# Substitutions in a nanobody against the ribonuclease P protein component

The target is the protein component of bacterial ribonuclease P.

Target sequence: MLPKANRLQKEKEFERIFNAGRWGGGAFISLKYAKNEDGGRAKIGFMVGSKVAKSAVKRNAVKRKMREVVRLLNKKGKILGGLDIIFIAKPEILGKTYHEIEEDIKFALHKAKILK

Starting nanobody, numbered sequentially rather than by an antibody scheme: QVQLQESGGGLVQAGGSLRLSCAASGSISSNYYGGWYRQAPGKQREFVAISALGMTNYAGSVKGRFTISRDNAKNTVYLQMNSLEPEDTAVYYCNVFDGGIVYWGQGTQVTVSA

Predicted complex (target, then binder):
Amino acid sequence: MLPKANRLQKEKEFERIFNAGRWGGGAFISLKYAKNEDGGRAKIGFMVGSKVAKSAVKRNAVKRKMREVVRLLNKKGKILGGLDIIFIAKPEILGKTYHEIEEDIKFALHKAKILK
Amino acid sequence: QVQLQESGGGLVQAGGSLRLSCAASGSISSNYYGGWYRQAPGKQREFVAISALGMTNYAGSVKGRFTISRDNAKNTVYLQMNSLEPEDTAVYYCNVFDGGIVYWGQGTQVTVSA
């Protein structure tokens, strides 16, 4: 799991990022990201909608893969601070391996100039 | 290219309802992110609602009164606005994100009189 200090949890936090944030993404994920209010650690959230999979089990499996990729990048200090980020799965993510998800997340973060 | 056309704005009494439409023309995927923002005179543009990939999210100020929906056959996003208040007066803009590109509509005026 991500450290508590790096988690987006409150509905108001997601709302702020949708309001102020910019879009980014890769082949099978999208990003919505904004400067955080205090310049601190990145707060990170994950969304997997029903269009990706009707089964909650499948949606949670996708979310866990994305979360683990991002957790490791964050642990290695690869994610720029001062930004809050929502990772959103596209339907194309179904059936993708951990490595494929990792590569797409890294691509999306690099393109958005978030990846160190 | 995608072009957006908003419609459905107008003048309405407080407590009334309006339904906004945002029709997307051109090449757009079935997985586009569609949403609504608004800008009142002298204020910054603010988020209202988003519909994407089987998810919806609303600004707290409109939750329970506004409902976003979609007709994918028409590539159209709707905003049903109920229990309108004078504070909802603004230009409402459709926003679409698809294929790495952000699109904005021209806006439609909503005016709520006391």
């Amino acid at each position: 799991m991500l450290p508590k200090a790096n988690r987006l949890q409150k509905e108001k936090e997601f709302e702020r990022i949708f309001n102020a944030g910019r879009w980014g993404g890769g082949a099978f994920i999208s990003l919505k990201y904004a400067k955080n209010e205090d310049g601190g650690r990145a707060k990170i959230g994950f969304m997997v909608g029903s269009k990706v999979a009707k089964s909650a089990v499948k949606r949670n499996a996708v979310k866990r893969k994305m979360r683990e990729v991002v957790r490791l990048l964050n642990k290695k200090g690869k994610i720029l601070g001062g930004l809050d980020i929502i990772f959103i799965a596209k339907p194309e993510i179904l059936g993708k391996t951990y490595h494929e998800i990792e590569e797409d997340i890294k691509f999306a973060l690099h393109k958005a100039k978030i990846l160190k | 290219q995608v072009q957006l056309q908003e419609s459905g704005g107008g003048l309405v009494q407080a407590g009334g309802s309006l339904r906004l439409s945002c029709a997307a023309s051109g090449s757009i995927s079935s997985n586009y992110y569609g949403g609504w923002y608004r800008q009142a005179p002298g204020k910054q543009r603010e988020f209202v609602a988003i519909s994407a990939l089987g998810m919806t999210n609303y600004a707290g100020s409109v939750k329970g009164r506004f409902t976003i929906s979609r007709d994918n056959a028409k590539n159209t996003v709707y905003l049903q606005m109920n229990s309108l208040e004078p504070e909802d007066t603004a230009v409402y803009y459709c926003n679409v994100f698809d294929g790495g590109i952000v699109y904005w509509g021209q806006g439609t005026q909503v005016t709520v009189s006391a």

All structures and binding effects described here are computed predictions, not experimental findings.

## Trial 1: F97I

In terms of predicted binding, F97I makes the nanobody inferior to the parent sequence, here the starting design. Phe97 in CDR3 rests against Trp23 on a target strand, whereas the Ile97 variant cannot be placed on the target with confidence. A branched aliphatic side chain is probably a poor replacement for a flat ring against the indole. Phe97 stays.

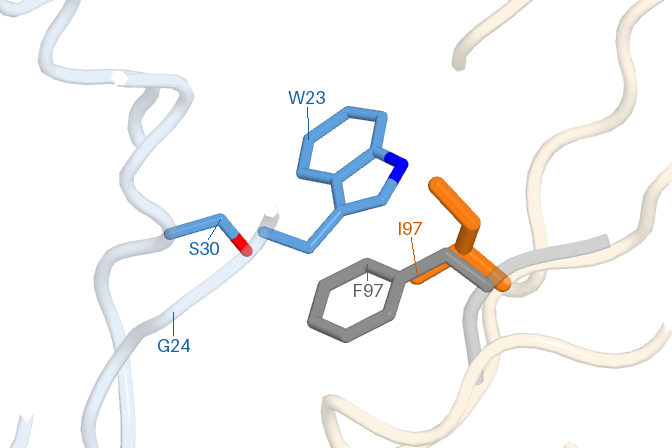
F97I overlaid on the parent's pose, with the old side chain in gray, the new one in orange and target Trp23, Gly24 and Ser30 in blue. Only one of the repeated predictions is pictured each time, with dashes for its possible hydrogen bonds; the text follows the consensus of the predictions, so the two can differ.

## Trial 2: V102E

Grafting V102E onto the parent sequence improves its predicted grip on the target. In CDR3, Glu102 lies against target Trp23 as Val102 did, and framework Lys63 gains packing against its salt-bridge partner, target Glu11. Glutamate may cover the indole with its methylenes while leaving its charge in solvent, though the contacts do not clearly explain the gain. V102E is carried forward.

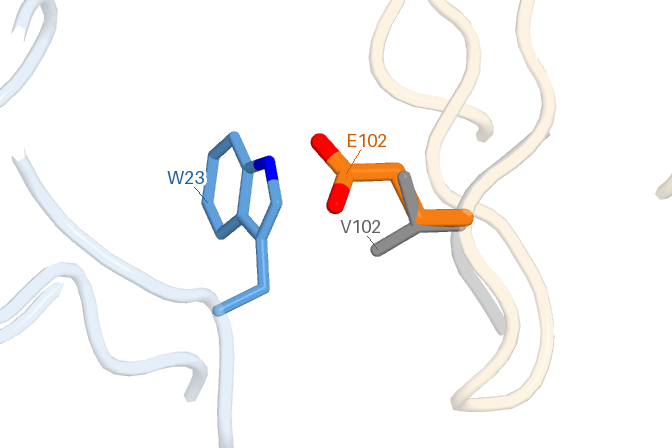
V102E beside target Trp23.

## Trial 3: F97E

F97E seems to hurt predicted binding severely. With the CDR3 ring that met target Trp23 gone, no reliable binding arrangement emerges. Glutamate offers little flat nonpolar surface, and its carboxylate is probably costly to bury here. The parent sequence is unchanged.

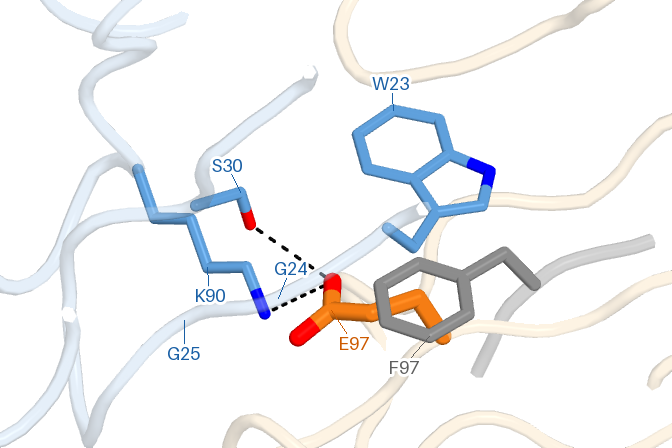
F97E with target Trp23, Gly24, Gly25, Ser30 and Lys90.

## Trial 4: G54S

With G54S, the nanobody is predicted to rank far below the parent sequence as a binder. Gly54 in CDR2 makes a backbone hydrogen bond to Ser50 in a target loop, while the serine variant has no well-defined placement. The close approach may require a backbone shape that favors glycine, or leave no room for a side chain. Gly54 is kept.

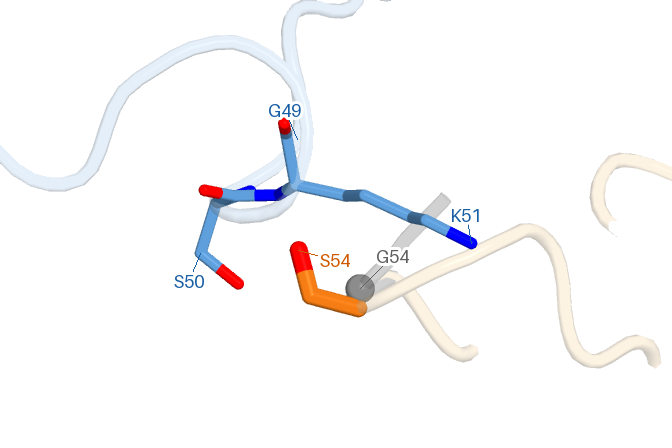
G54S superposed on the parent's pose, next to target Gly49, Ser50 and Lys51.

## Trial 5: Y33R

The Y33R variant is expected to bind far less strongly than the parent sequence. Tyr33 in CDR1 sits against target Trp23, Ser30 and Ile88 and hydrogen-bonds to that serine. With arginine, the position of the nanobody becomes uncertain. A long, flexible, charged side chain presumably fits this largely nonpolar strand surface poorly. Y33R is dropped.

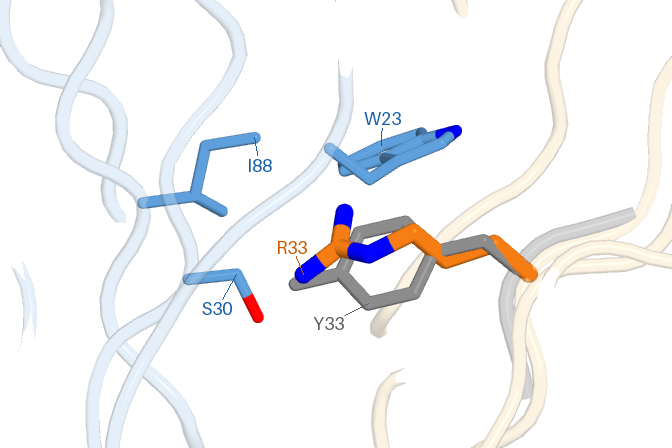
Y33R overlaid on the parent's pose, with target Trp23, Ser30 and Ile88.

## Trial 6: Y33F

For predicted binding, Y33F puts the nanobody on par with the parent sequence. Phe33 still touches target Trp23, Ser30 and Ile88, but cannot form the hydrogen bond. Elsewhere, binder Leu53 picks up target Lys90, and binder Lys63 loses its packing against target Glu11. The even result suggests that the ring matters more than the hydroxyl. The parent sequence retains Tyr33.

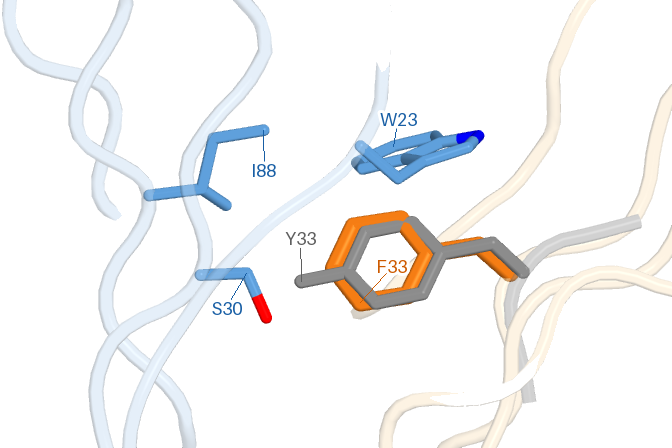
Y33F with target Trp23, Ser30 and Ile88.

## Trial 7: Y58F

Introducing Y58F leaves the modelled grip on the target about the same. Tyr58 in CDR2 only grazes target Glu11, and Phe58 makes no lasting contact. The hydroxyl appears to contribute little at this peripheral position. Y58F is not adopted.

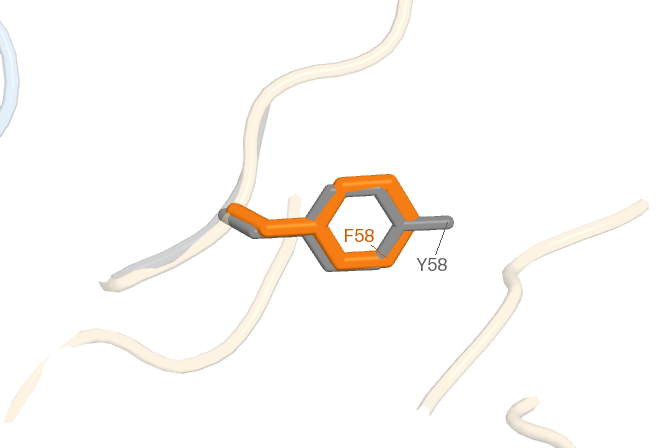
Y58F, with no target residue near enough to be drawn.

## Trial 8: N31L

N31L appears to do great harm to computed binding. Asn31 in CDR1 hydrogen-bonds to target Lys51 and leans on target Pro91, whereas the leucine variant yields no trustworthy complex. Leucine is similar in size but entirely nonpolar, which may suit a site beside the charged target residues Lys51 and Glu92 badly. Asn31 stays.

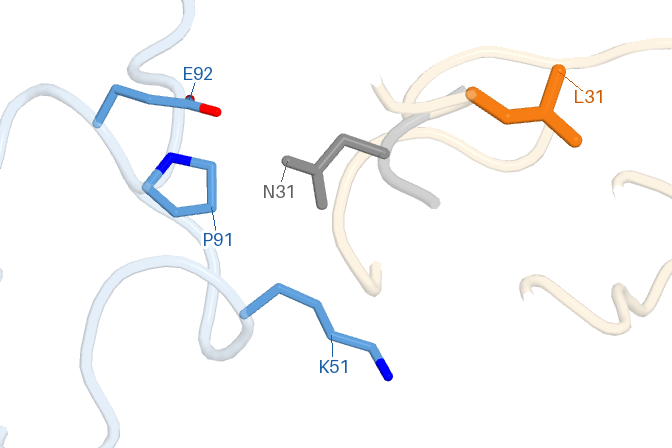
N31L with target Lys51, Pro91 and Glu92.

## Trial 9: N31Y

With N31Y, the nanobody ranks below the parent sequence in predicted binding. Tyr31 lies against target Pro91 and Glu92, but target Lys51 loses its hydrogen bonds to this position and to the backbone of binder Ser30. The bulky ring plausibly shifts CDR1, at a cost that its new packing does not repay. N31Y is set aside.

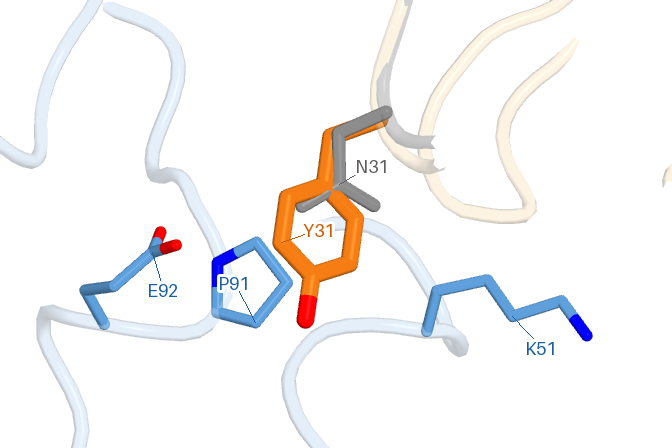
N31Y beside target Lys51, Pro91 and Glu92.

## Trial 10: F97I

Now made in the presence of Glu102, the F97I variant is predicted to bind much less strongly than the parent sequence. Ile97 does reach target Trp23, but binder Glu102 loses contact with that tryptophan and binder Tyr33 with target Ile88. This suggests that a ring at position 97 also helps seat its neighbors, and that simply touching the indole is not enough. Phe97 is again kept.

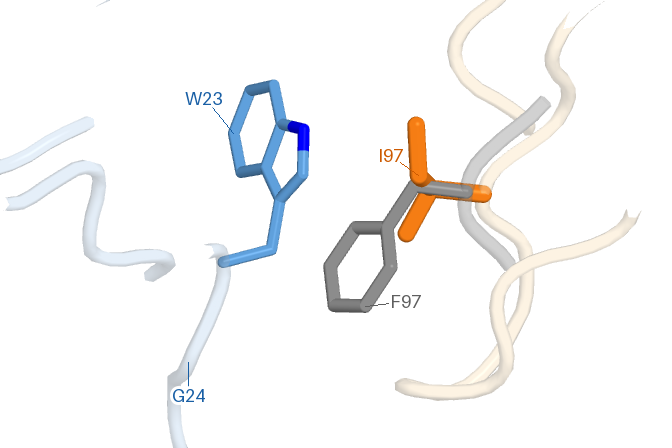
F97I with target Trp23 and Gly24.

## Trial 11: F97Y

In terms of modelled binding, F97Y makes the nanobody superior to the parent sequence. Tyr97 preserves the aromatic contact with target Trp23, and Met55 in CDR2 gains a contact with target Val48. Keeping the ring probably avoids the penalty seen with isoleucine and glutamate. The hydroxyl has no evident partner on the target, so the source of the gain is unclear. F97Y joins V102E in the parent sequence.

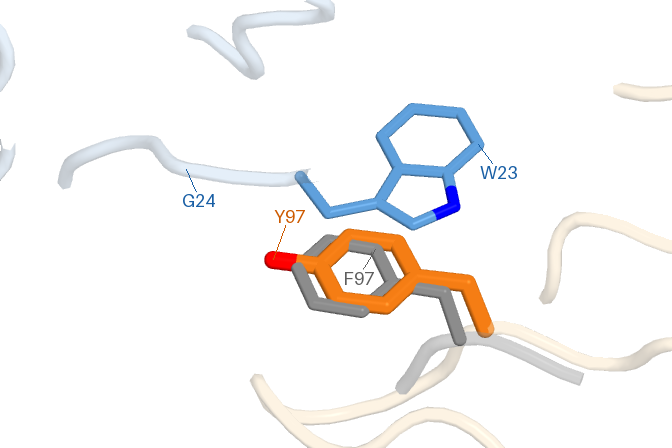
F97Y beside target Trp23 and Gly24.

## Trial 12: G100N

Adding G100N to the parent sequence loosens its predicted grip. Neither glycine nor asparagine at this CDR3 position touches the target consistently. Even so, target Lys51 loses its hydrogen bonds to binder Ser30 and Asn31 and its packing against binder Leu53. The effect looks indirect, perhaps through a change in CDR3 shape that shifts the other loops. Gly100 remains.

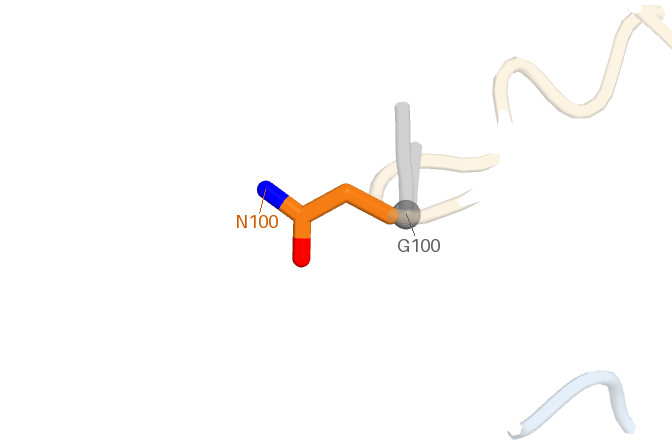
G100N, with no target residue close enough to show.

## Trial 13: S29T

S29T seems not to matter for predicted binding. Position 29 in CDR1 has no persistent target contact with either small hydroxyl side chain. Neighboring binder Ser30 gains a hydrogen bond to target Lys51, with no apparent benefit. The parent sequence keeps Ser29.

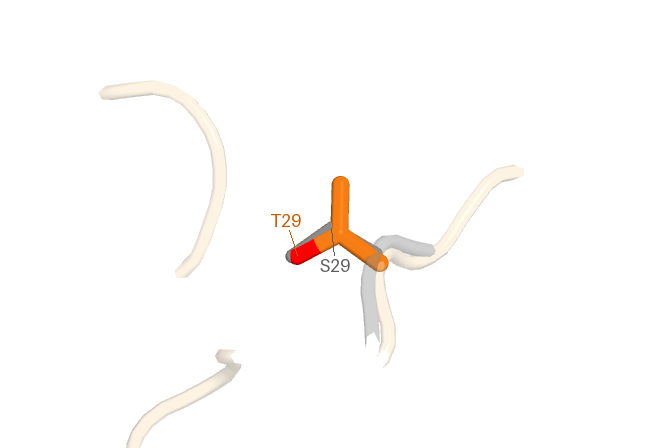
S29T, with no target residue within drawing range.

## Trial 14: N57L

With N57L, the nanobody is expected to rank above the parent sequence as a binder. Asn57 in CDR2 touches only target Phe18, while Leu57 extends along the same helix face to meet target Glu11, Phe14 and Phe18. A nonpolar side chain probably covers the phenyl rings better than an amide does. The same exchange fares very poorly at binder position 31, which shows how much the surroundings matter. N57L is carried forward.

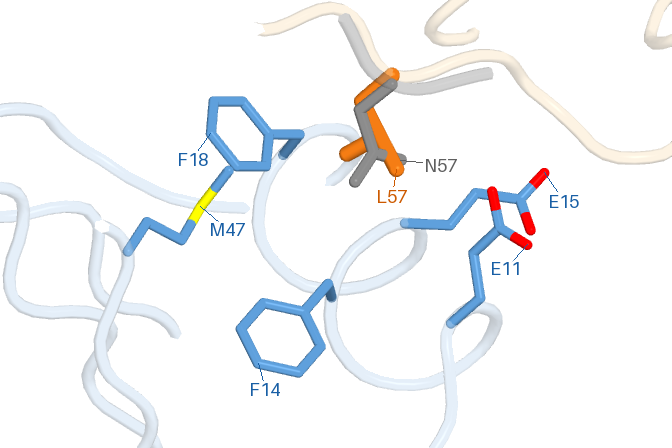
N57L with target Glu11, Phe14, Glu15, Phe18 and Met47.

## Trial 15: A52M

The A52M variant is computed to bind more strongly than the parent sequence. Ala52 in CDR2 makes no regular contact, but Met52 reaches target Phe18, Met47 and Ile88. CDR1 gives up some contacts: binder Ser30 loses its backbone hydrogen bond to target Lys51, binder Asn31 leaves target Pro91, and binder Tyr33 leaves target Ile88. The flexible methionine likely fills a hydrophobic gap between the target's helix and strands, outweighing those losses. A52M enters the parent sequence.

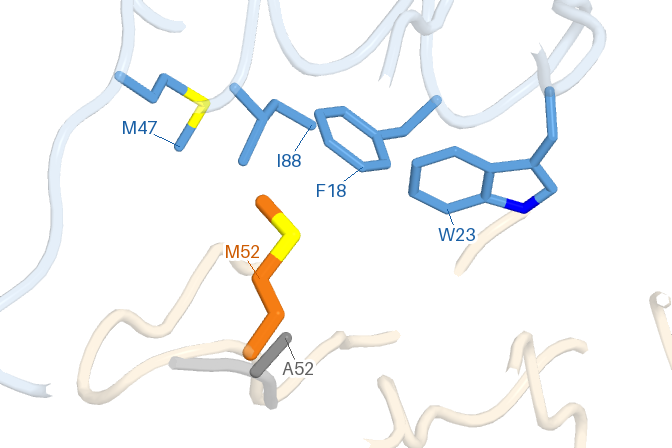
A52M with target Phe18, Trp23, Met47 and Ile88.

## Trial 16: Y33W

For predicted binding, Y33W makes the nanobody far inferior to the parent sequence. Trp33 keeps contact with target Trp23 and Ser30 and regains target Ile88, while binder Glu102 adds a hydrogen bond to target Trp23. However, the hydrogen bonds from position 33 to target Ser30 and from binder Asn31 to target Lys51 disappear. Y33F loses the bond to the serine without harm, and the contacts do not readily explain so large a drop. The indole may simply be too bulky for this site. Tyr33 stays.

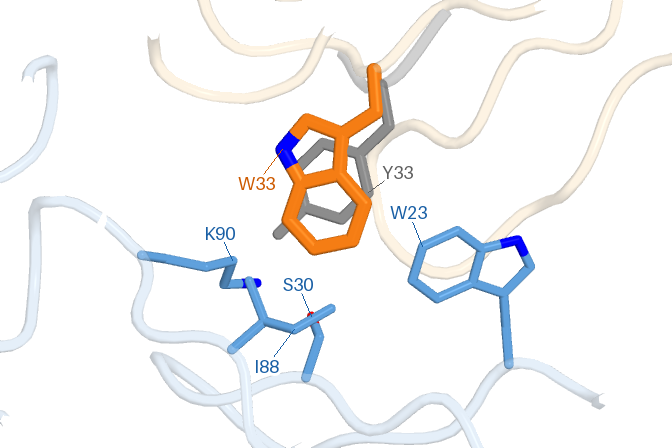
Y33W with target Trp23, Ser30, Ile88 and Lys90.

## Trial 17: N31E

Grafting N31E onto the parent sequence leaves its predicted grip essentially unchanged. Glu31 trades the hydrogen bond to target Lys51 for contact with target Pro91, and sits near the like charge of target Glu92. That hydrogen bond therefore appears dispensable in this background. Taken with the leucine and tyrosine results on an earlier parent, this points to a preference for a polar side chain of modest bulk. N31E is not adopted.

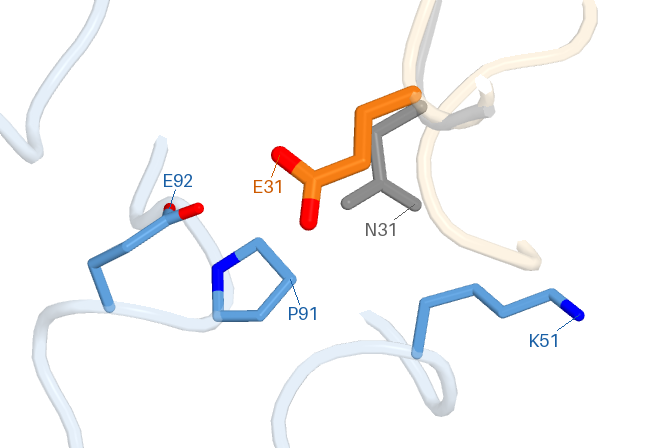
N31E beside target Lys51, Pro91 and Glu92.

## Final design: A52M/N57L/F97Y/V102E

The best design carries A52M/N57L/F97Y/V102E. It is predicted to bind far better than the starting nanobody, and its interface is modelled with confidence.

Final sequence: QVQLQESGGGLVQAGGSLRLSCAASGSISSNYYGGWYRQAPGKQREFVAISMLGMTLYAGSVKGRFTISRDNAKNTVYLQMNSLEPEDTAVYYCNVYDGGIEYWGQGTQVTVSA

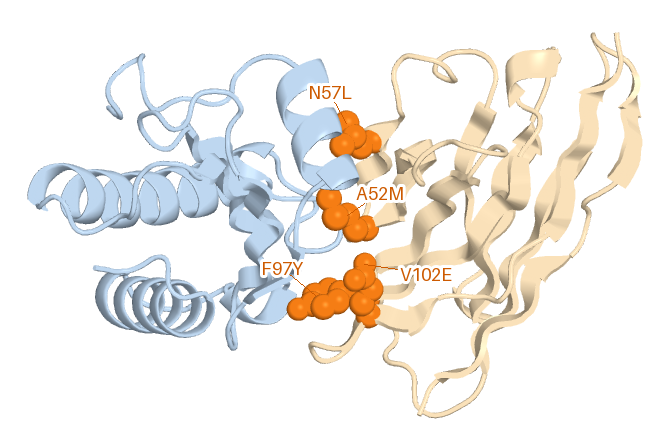
The whole final complex, with the target in pale blue, the nanobody in pale orange and the A52M/N57L/F97Y/V102E side chains as orange spheres.

## What this target wants from a binder

The predictions favor nonpolar coverage of target Phe14, Phe18, Met47 and Ile88. CDR2 supplies it through Ile50, Met52, Met55 and Leu57, with the gains coming from longer reach at position 52 and a hydrophobic side chain at position 57.

Around target Trp23, they favor single aromatic rings: tyrosine or phenylalanine at binder position 33, and tyrosine ahead of phenylalanine at position 97. Glutamate is preferred to valine at position 102, although it fares very poorly at position 97 beside the same tryptophan.

Polar contacts surround this core in the model. The backbone of binder Leu53 pairs with target Ser50 and Lys51, and binder position 31 accepts asparagine or glutamate. In the framework, Tyr37, Phe47 and Gly60 make hydrogen bonds involving backbone atoms with target Phe18, Asn19 and Glu15 respectively, and binder Lys63 forms a salt bridge with target Glu11. These framework positions are untested, as are Ile50, Leu53 and Met55, so their individual importance is unknown.

The predictions disfavor isoleucine or glutamate at binder position 97, arginine or tryptophan at 33, and leucine or tyrosine at 31. They also favor leaving the loop glycines at 54 and 100 in place, even though Gly100 has no consistent contact with the target.